Substitutions in a minibinder against a DUF4136 domain-containing protein

The starting design was a largely helical minibinder of 73 residues: IRRLFEAFVEHFPESQRPKVQKFLDIFRDAFADGLIDADELFYHLLSLQPLFGKNGEYDEDWLRRLFERFADD

Its target was a DUF4136 domain-containing protein from Reichenbachiellaceae: MKRLFPAFISIIVLFSCTPEGMRTWSSSQDYDRKFEKVLVMGLVNDVTLRSDVESELVFAAGKINLKAANGMSLFPPELGKPFEDIERVKARLREKGFDGIITVALIDIRAERYRASQVSYEPLVYYDRFRNYYYRTYDLVYRPGYYSAYSKYFIETNFYELKGGTLVWSGRSEIFDYGELEHFSPAFAKSLFKELLKEEVIAQN

Predicted complex (target, then binder):
Amino acid sequence: MKRLFPAFISIIVLFSCTPEGMRTWSSSQDYDRKFEKVLVMGLVNDVTLRSDVESELVFAAGKINLKAANGMSLFPPELGKPFEDIERVKARLREKGFDGIITVALIDIRAERYRASQVSYEPLVYYDRFRNYYYRTYDLVYRPGYYSAYSKYFIETNFYELKGGTLVWSGRSEIFDYGELEHFSPAFAKSLFKELLKEEVIAQN
Amino acid sequence: IRRLFEAFVEHFPESQRPKVQKFLDIFRDAFADGLIDADELFYHLLSLQPLFGKNGEYDEDWLRRLFERFADD
């Protein structure tokens, strides 16, 4: 409770003109903050939306001289099959020169009511490992009918350093209606990378 | 390889072509950058069938013949 009060004061003091409804968390652990290339992996069971999300983030990463690739480029649309061997996937990514993964998921608040209603944002310790987050989130969002016009959602964005597969940053958007996603905003993508630089999650190149 | 992608897109109804082209642009850039090889590109294009080819607009045999037709490019 006392920690939340200084965070709210910090938000007020920022004098930002941009809408910044994202709540964030960053790891205090040591890792190499100079990233050469990151994969943007949309965990979204809507292929068009996944493509839009991944492409906007790849474009925004390029604006800060961070190389990025669409997850769809390596992992095409899946038909109800998660990766069998996450460690092999991570090894393949390292061989292709990737040192980070940005996951983006569209989370139904009914399935994650506990986390959706929290005033302060802190990721679950279980999600510190990319493997754990991937399988749990896949089981959740790839269910038939998960996306509905009658549901509310938030965007969860996680950044994993690939050497250990450890979470280094997480962000949660404001809650919105599914229909508001037809126009995944370039502003969201820009705001994400601006926040990563501001929080010193990544070093500027 | 451009001609292969043009022939692939032309296989779809006009109303679907902008969406198909969007995925093709992603796969083409990945192939051009060496991120994926020709076998991976083939699989990626085949993976679009459940989204755009439900009524047999294309299948694996058709796609393989398309790749063979442009193999000398």

The binder sat on the target through helix 2, helix 3 and the loop between them. On helix 2, Lys22 formed a salt bridge with target Asp52, Phe23 lay against target Val47, Ser51 and Met72, Ile26 met target Asn70, and Phe27 also touched target Met72. In the loop, Leu35 nestled among target Leu74, Lys96 and Phe98. On helix 3, Glu40 paired with target Arg92, Tyr43 and His44 covered the target's Ser73 and Pro76 region, and Leu51 reached target Val47. Nothing was measured at the bench: every structure and outcome was a computed prediction.

Round 1. H44N replaced a helix 3 histidine that hydrogen-bonded to the backbone of target Ser73 and rested against that residue and target Pro76. With this substitution, predicted affinity increased, and the variant became the working design. Binder Asn44 kept the hydrogen bond and the Ser73 contact but left Pro76, while binder Phe27 and Ile36 gained contact with target Ser73. The compact amide probably supplied the same bond while letting its neighbours settle closer.

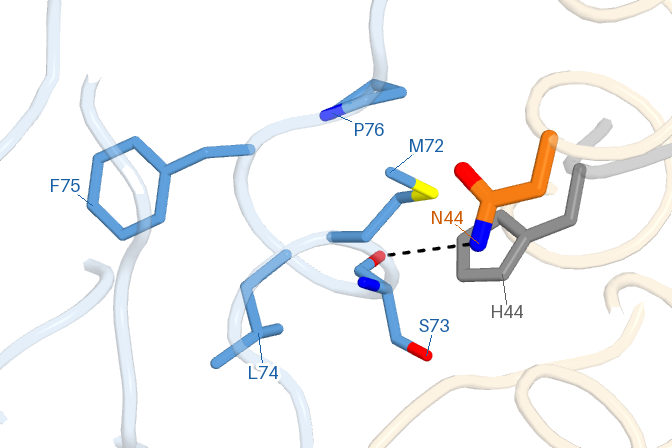
H44N is shown with the old side chain in gray, the new one in orange, and target Met72, Ser73, Leu74, Phe75 and Pro76 in blue. Here and below, any dashes link polar atoms that lie close in one sampled model; some don't hold up in repeat predictions, and the text doesn't count them.

Round 2. L35A + E40D changed the loop leucine, which touched target Leu74, Lys96 and Phe98 and hydrogen-bonded through its backbone to target Arg92, and the glutamate paired with that same arginine. Predicted affinity was flagged as sharply down, and neither substitution was kept. The variant could not be placed reliably on the target. Alanine may have left a hydrophobic patch uncovered, and aspartate may have fallen short of the arginine, but the two effects were not separated.

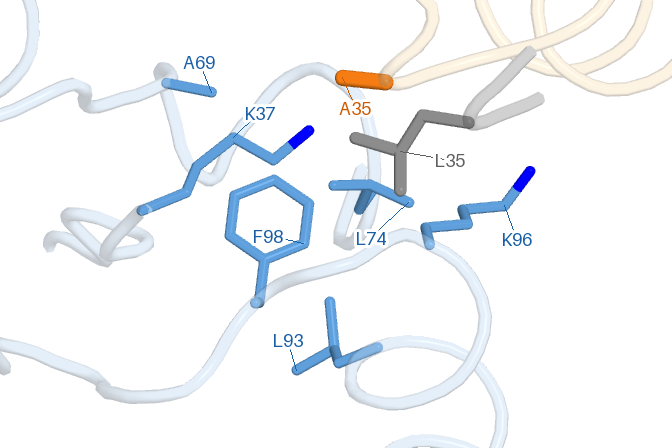
L35A is shown with target Leu74, Leu93, Lys96 and Phe98 among the surrounding residues.

Round 3. F23I exchanged the helix 2 ring lying on target Val47, Ser51 and Met72 for a branched aliphatic side chain. The modelled interface was better than that of the working design, so the substitution was carried forward. Binder Ile23 touched only target Met72, but binder Leu51 gained target Pro77 and binder Phe52 gained target Val47. A smaller hydrophobic residue on helix 2 seemed to let helix 3 seat more fully.

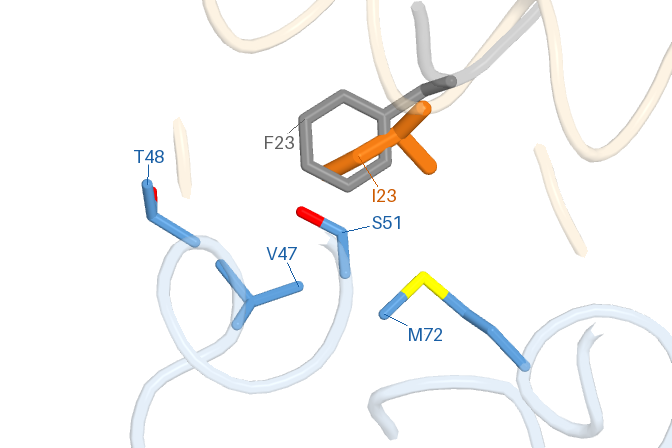
F23I is shown beside target Val47, Thr48, Ser51 and Met72.

Round 4. I23Q put an amide in place of the isoleucine resting on target Met72. It made for a far worse predicted binder, and isoleucine stayed. Binder Gln23 hydrogen-bonded to target Ser51 but gave up target Met72, and binder Leu35 lost target Lys96. The new bond probably could not repay the loss of nonpolar packing and the cost of stripping water from an amide.

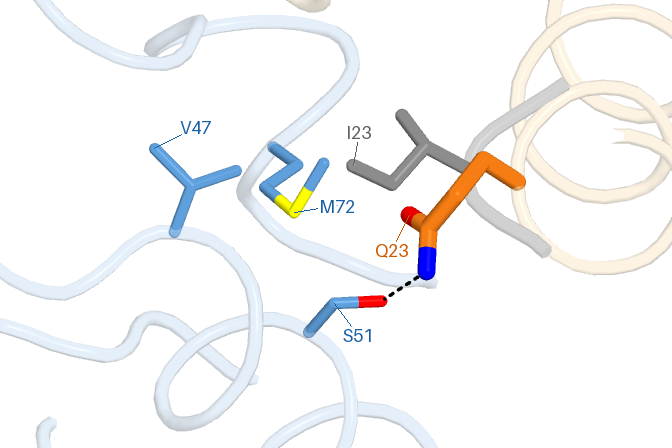
I23Q is shown beside target Val47, Ser51 and Met72.

Round 5. A30E added length and negative charge at a helix 2 alanine that only grazed target Ser73. With glutamate there, affinity was expected to decrease, and the substitution was dropped. Binder Glu30 hydrogen-bonded to both the backbone and the side chain of target Asn70, while binder Leu35 came away from target Leu74. Making room for the longer side chain may have disturbed the loop's hydrophobic packing.

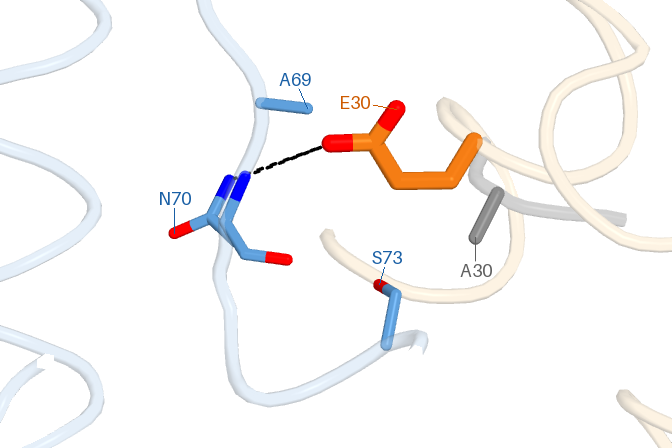
A30E is shown near target Ala69, Asn70 and Ser73.

Round 6. D61E lengthened a helix 4 aspartate that had no lasting contact with the target. The computed affinity was flagged as up, and the substitution joined the working design. Binder Glu61 made no lasting contact either, so the interface did not explain the gain. Glutamate generally favors helices more than aspartate does, which might have steadied the binder's fold.

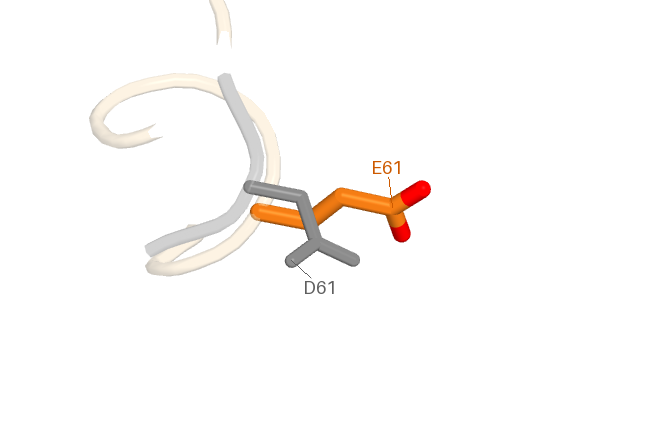
D61E is shown with no target residue close enough to be drawn.

Round 7. I26H + N44I altered the isoleucine lying against target Asn70 and the asparagine that bonded to the backbone of target Ser73 and, by this stage, touched target Pro76. The predicted interface was far worse than the working design's, and the pair was discarded. No dependable bound arrangement emerged. An isoleucine side chain cannot make the asparagine's hydrogen bond, and histidine brought a polar ring to a packing position, so either or both could have been responsible.

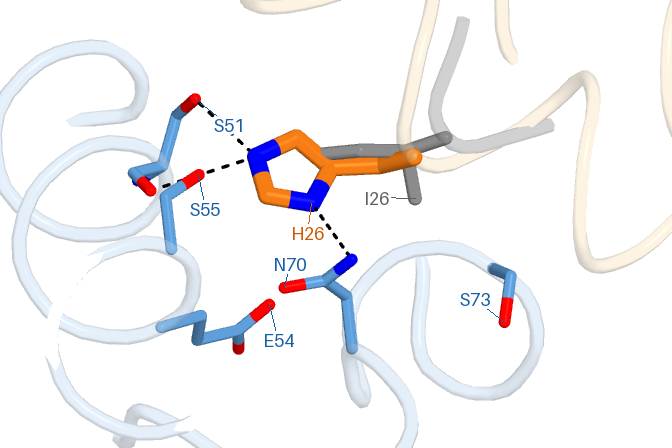
I26H is shown with target Ser51, Glu54, Ser55, Asn70 and Ser73.

Round 8. I36L swapped a loop isoleucine touching target Ser73 for its isomer. The result was a worse binder in the prediction, and isoleucine was retained. Binder Leu36 still touched target Ser73, and binder Ile23 even gained target Val47, so the contacts did not account for the decline. Isoleucine's branch next to the backbone may have helped hold the loop's shape.

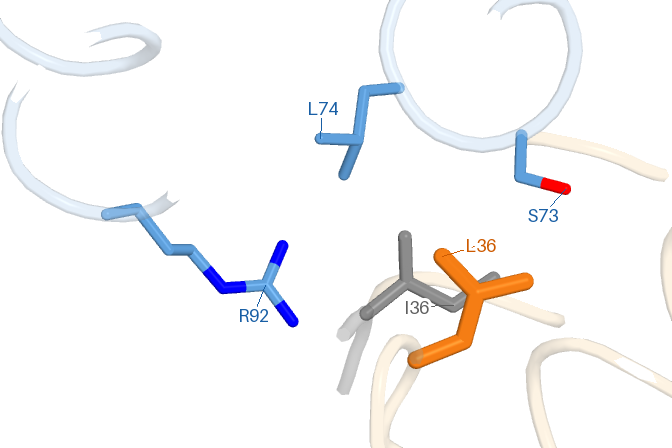
I36L is shown near target Ser73, Leu74 and Arg92.

Round 9. I1M + L51V changed the binder's first residue, which had no steady target partner, and the helix 3 leucine spanning target Val47 and Pro77. With both in place, predicted affinity rose, and both were carried forward. Binder Met1 stayed off the interface, binder Val51 kept only target Val47, and binder Ile23 gained target Ser51. The shorter valine plausibly allowed a closer fit, although neither substitution was tested alone.

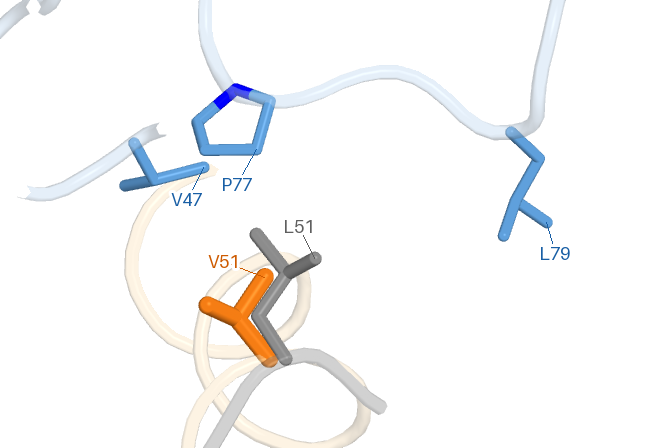
L51V is shown beside target Val47, Pro77 and Leu79.

Round 10. L45M replaced a helix 3 leucine that made no persistent contact with the target. Predicted affinity read about flat, and the working design was left as it was. Binder Met45 also found no partner on the target. One nonpolar side chain had presumably stood in for another of similar size away from the binding face.

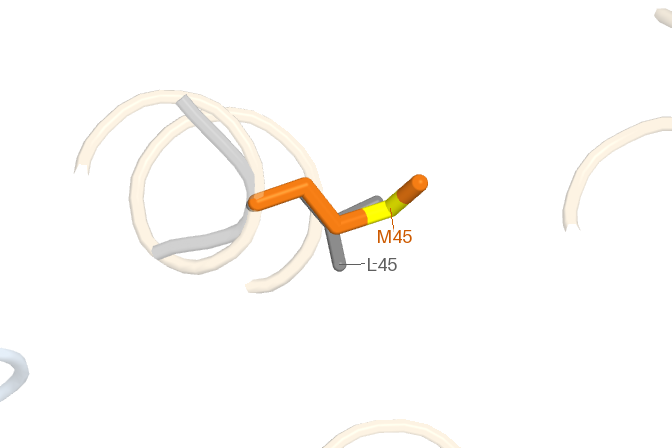
L45M is shown with no target residue near enough to appear.

Round 11. H11Y changed a helix 1 histidine that lay outside the interface. The modelled interface was roughly equal to that of the working design, and the substitution was not adopted. Binder Tyr11 did not engage the target either, which probably explained why the choice of ring mattered little.

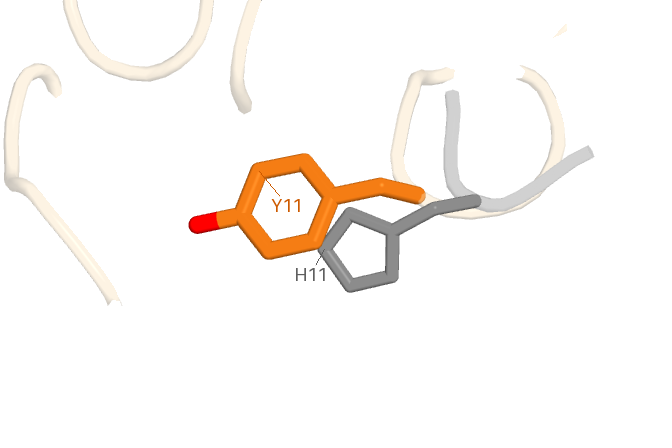
H11Y is shown with no target residue within drawing range.

Round 12. H11Y + P50R combined that tyrosine with an arginine in place of a helix 3 proline, neither original residue having a regular target contact. The pair made for an essentially unchanged predicted binder and was set aside. Neither new side chain settled on the target, although binder Tyr43 gained target Pro76 and binder Val51 gained target Pro77. Removing the proline may have adjusted helix 3, but the added contacts brought no evident benefit.

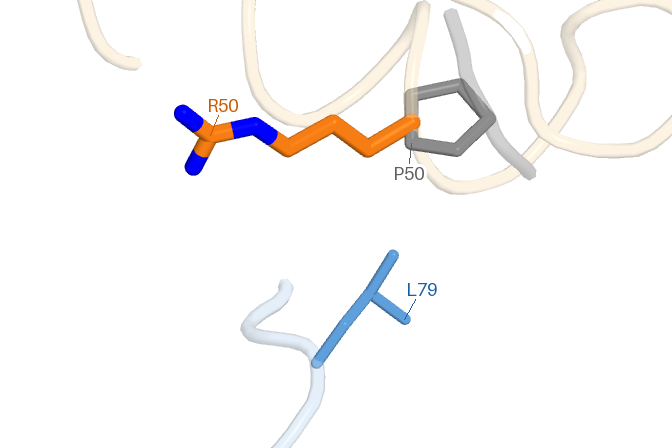
P50R is shown near target Leu79.

Round 13. Y58T shortened a loop tyrosine that just brushed target Leu79. With threonine there, affinity was expected to stay about the same, and the working design kept its tyrosine. Binder Thr58 had no lasting target contact, suggesting that the ring's glancing touch had contributed little.

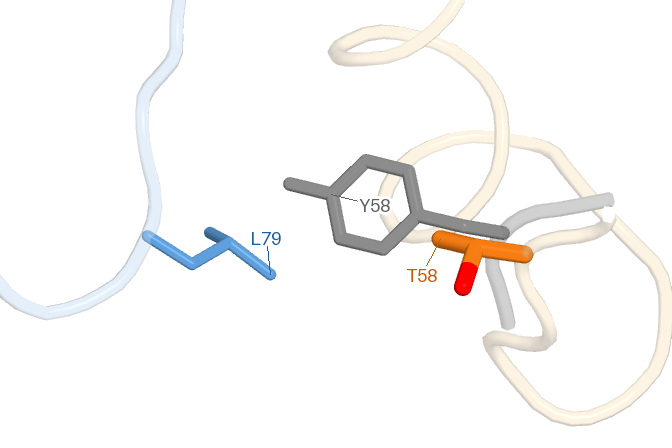
Y58T is shown near target Leu79.

Round 14. N44Y placed a large aromatic residue where asparagine bonded to the backbone of target Ser73 and touched target Pro76. Predicted affinity was marked steeply down, and asparagine stayed. Binder Tyr44 kept a hydrogen bond to that backbone and lay against both target residues. Binder Ile26 gained target Ser51 and binder Leu35 traded target Phe98 for Lys96, while binder Ile23 lost target Met72 and binder Phe27 lost target Ser73. The ring probably shifted the binder on the site, consistent with the earlier advantage of asparagine over histidine.

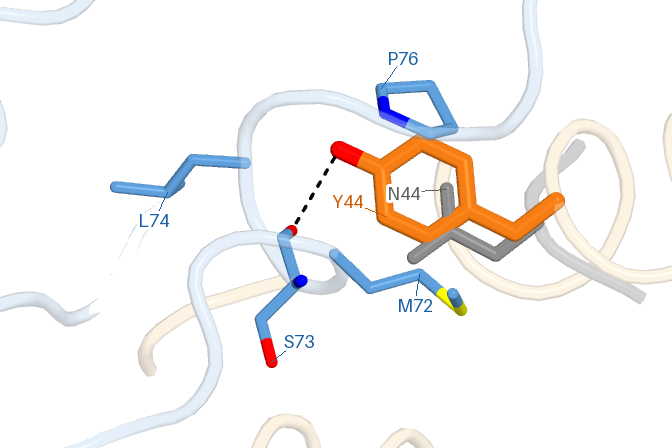
N44Y is shown beside target Met72, Ser73, Leu74 and Pro76.

Round 15. A30K put a long, positively charged side chain at the alanine that skimmed target Ser73. The computed interface was far worse than the working design's, and alanine was retained. The variant's position on the target was too uncertain for contacts to be read. Since both glutamate and lysine fared worse here, the likely problem was bulk, or any charge in a confined space.

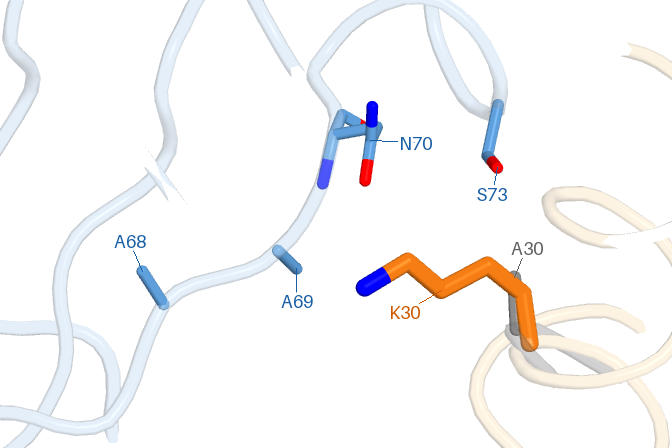
A30K is shown laid onto the earlier design's pose, with target Ala68, Ala69, Asn70 and Ser73.

The best design overall was the working design from round 9, which carried I1M + F23I + H44N + L51V + D61E. It was predicted to bind far better than the start, and its interface was modelled with confidence. Its sequence was: MRRLFEAFVEHFPESQRPKVQKILDIFRDAFADGLIDADELFYNLLSLQPVFGKNGEYDEEWLRRLFERFADD

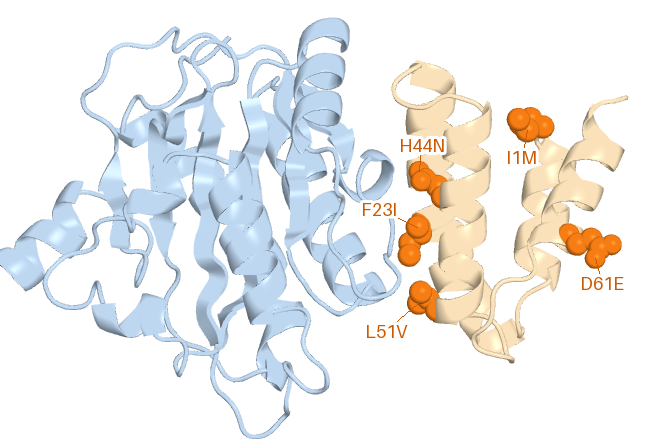
The whole final complex is shown with the target in pale blue, the binder in pale orange, and the side chains that differ from the start as orange spheres.

For this target, the predictions favored close nonpolar packing supported by a few polar links. On binder helix 2, Ile23 met target Ser51 and Met72, Ile26 met target Asn70, and Phe27 met target Met72 and Ser73. In the binder's loop, Leu35 covered target Leu74 and Phe98 and Ile36 touched target Ser73, while the backbones of binder Gly34 and Leu35 bonded to target Lys96 and Arg92, respectively. On binder helix 3, Asn44 bonded to the backbone of target Ser73, Ser47 touched target Pro77, and Val51 and Phe52 shared target Val47. Salt bridges joined binder Lys22 to target Asp52 and binder Glu40 to target Arg92.

The clearest predicted preferences in the binder were a medium-sized aliphatic residue at position 23, a small uncharged one at 30, isoleucine over leucine at 36, and a compact hydrogen-bonding side chain at 44. Glutamate at 61 also helped, from outside the interface. Support for binder Ile26, Leu35, Glu40 and Val51 came only from paired substitutions and was less certain. The predictions argued against rings at 23 and 44, an amide at 23, and long charged residues at 30, and more generally against gaining a hydrogen bond at the expense of packing on target Met72 or Leu74.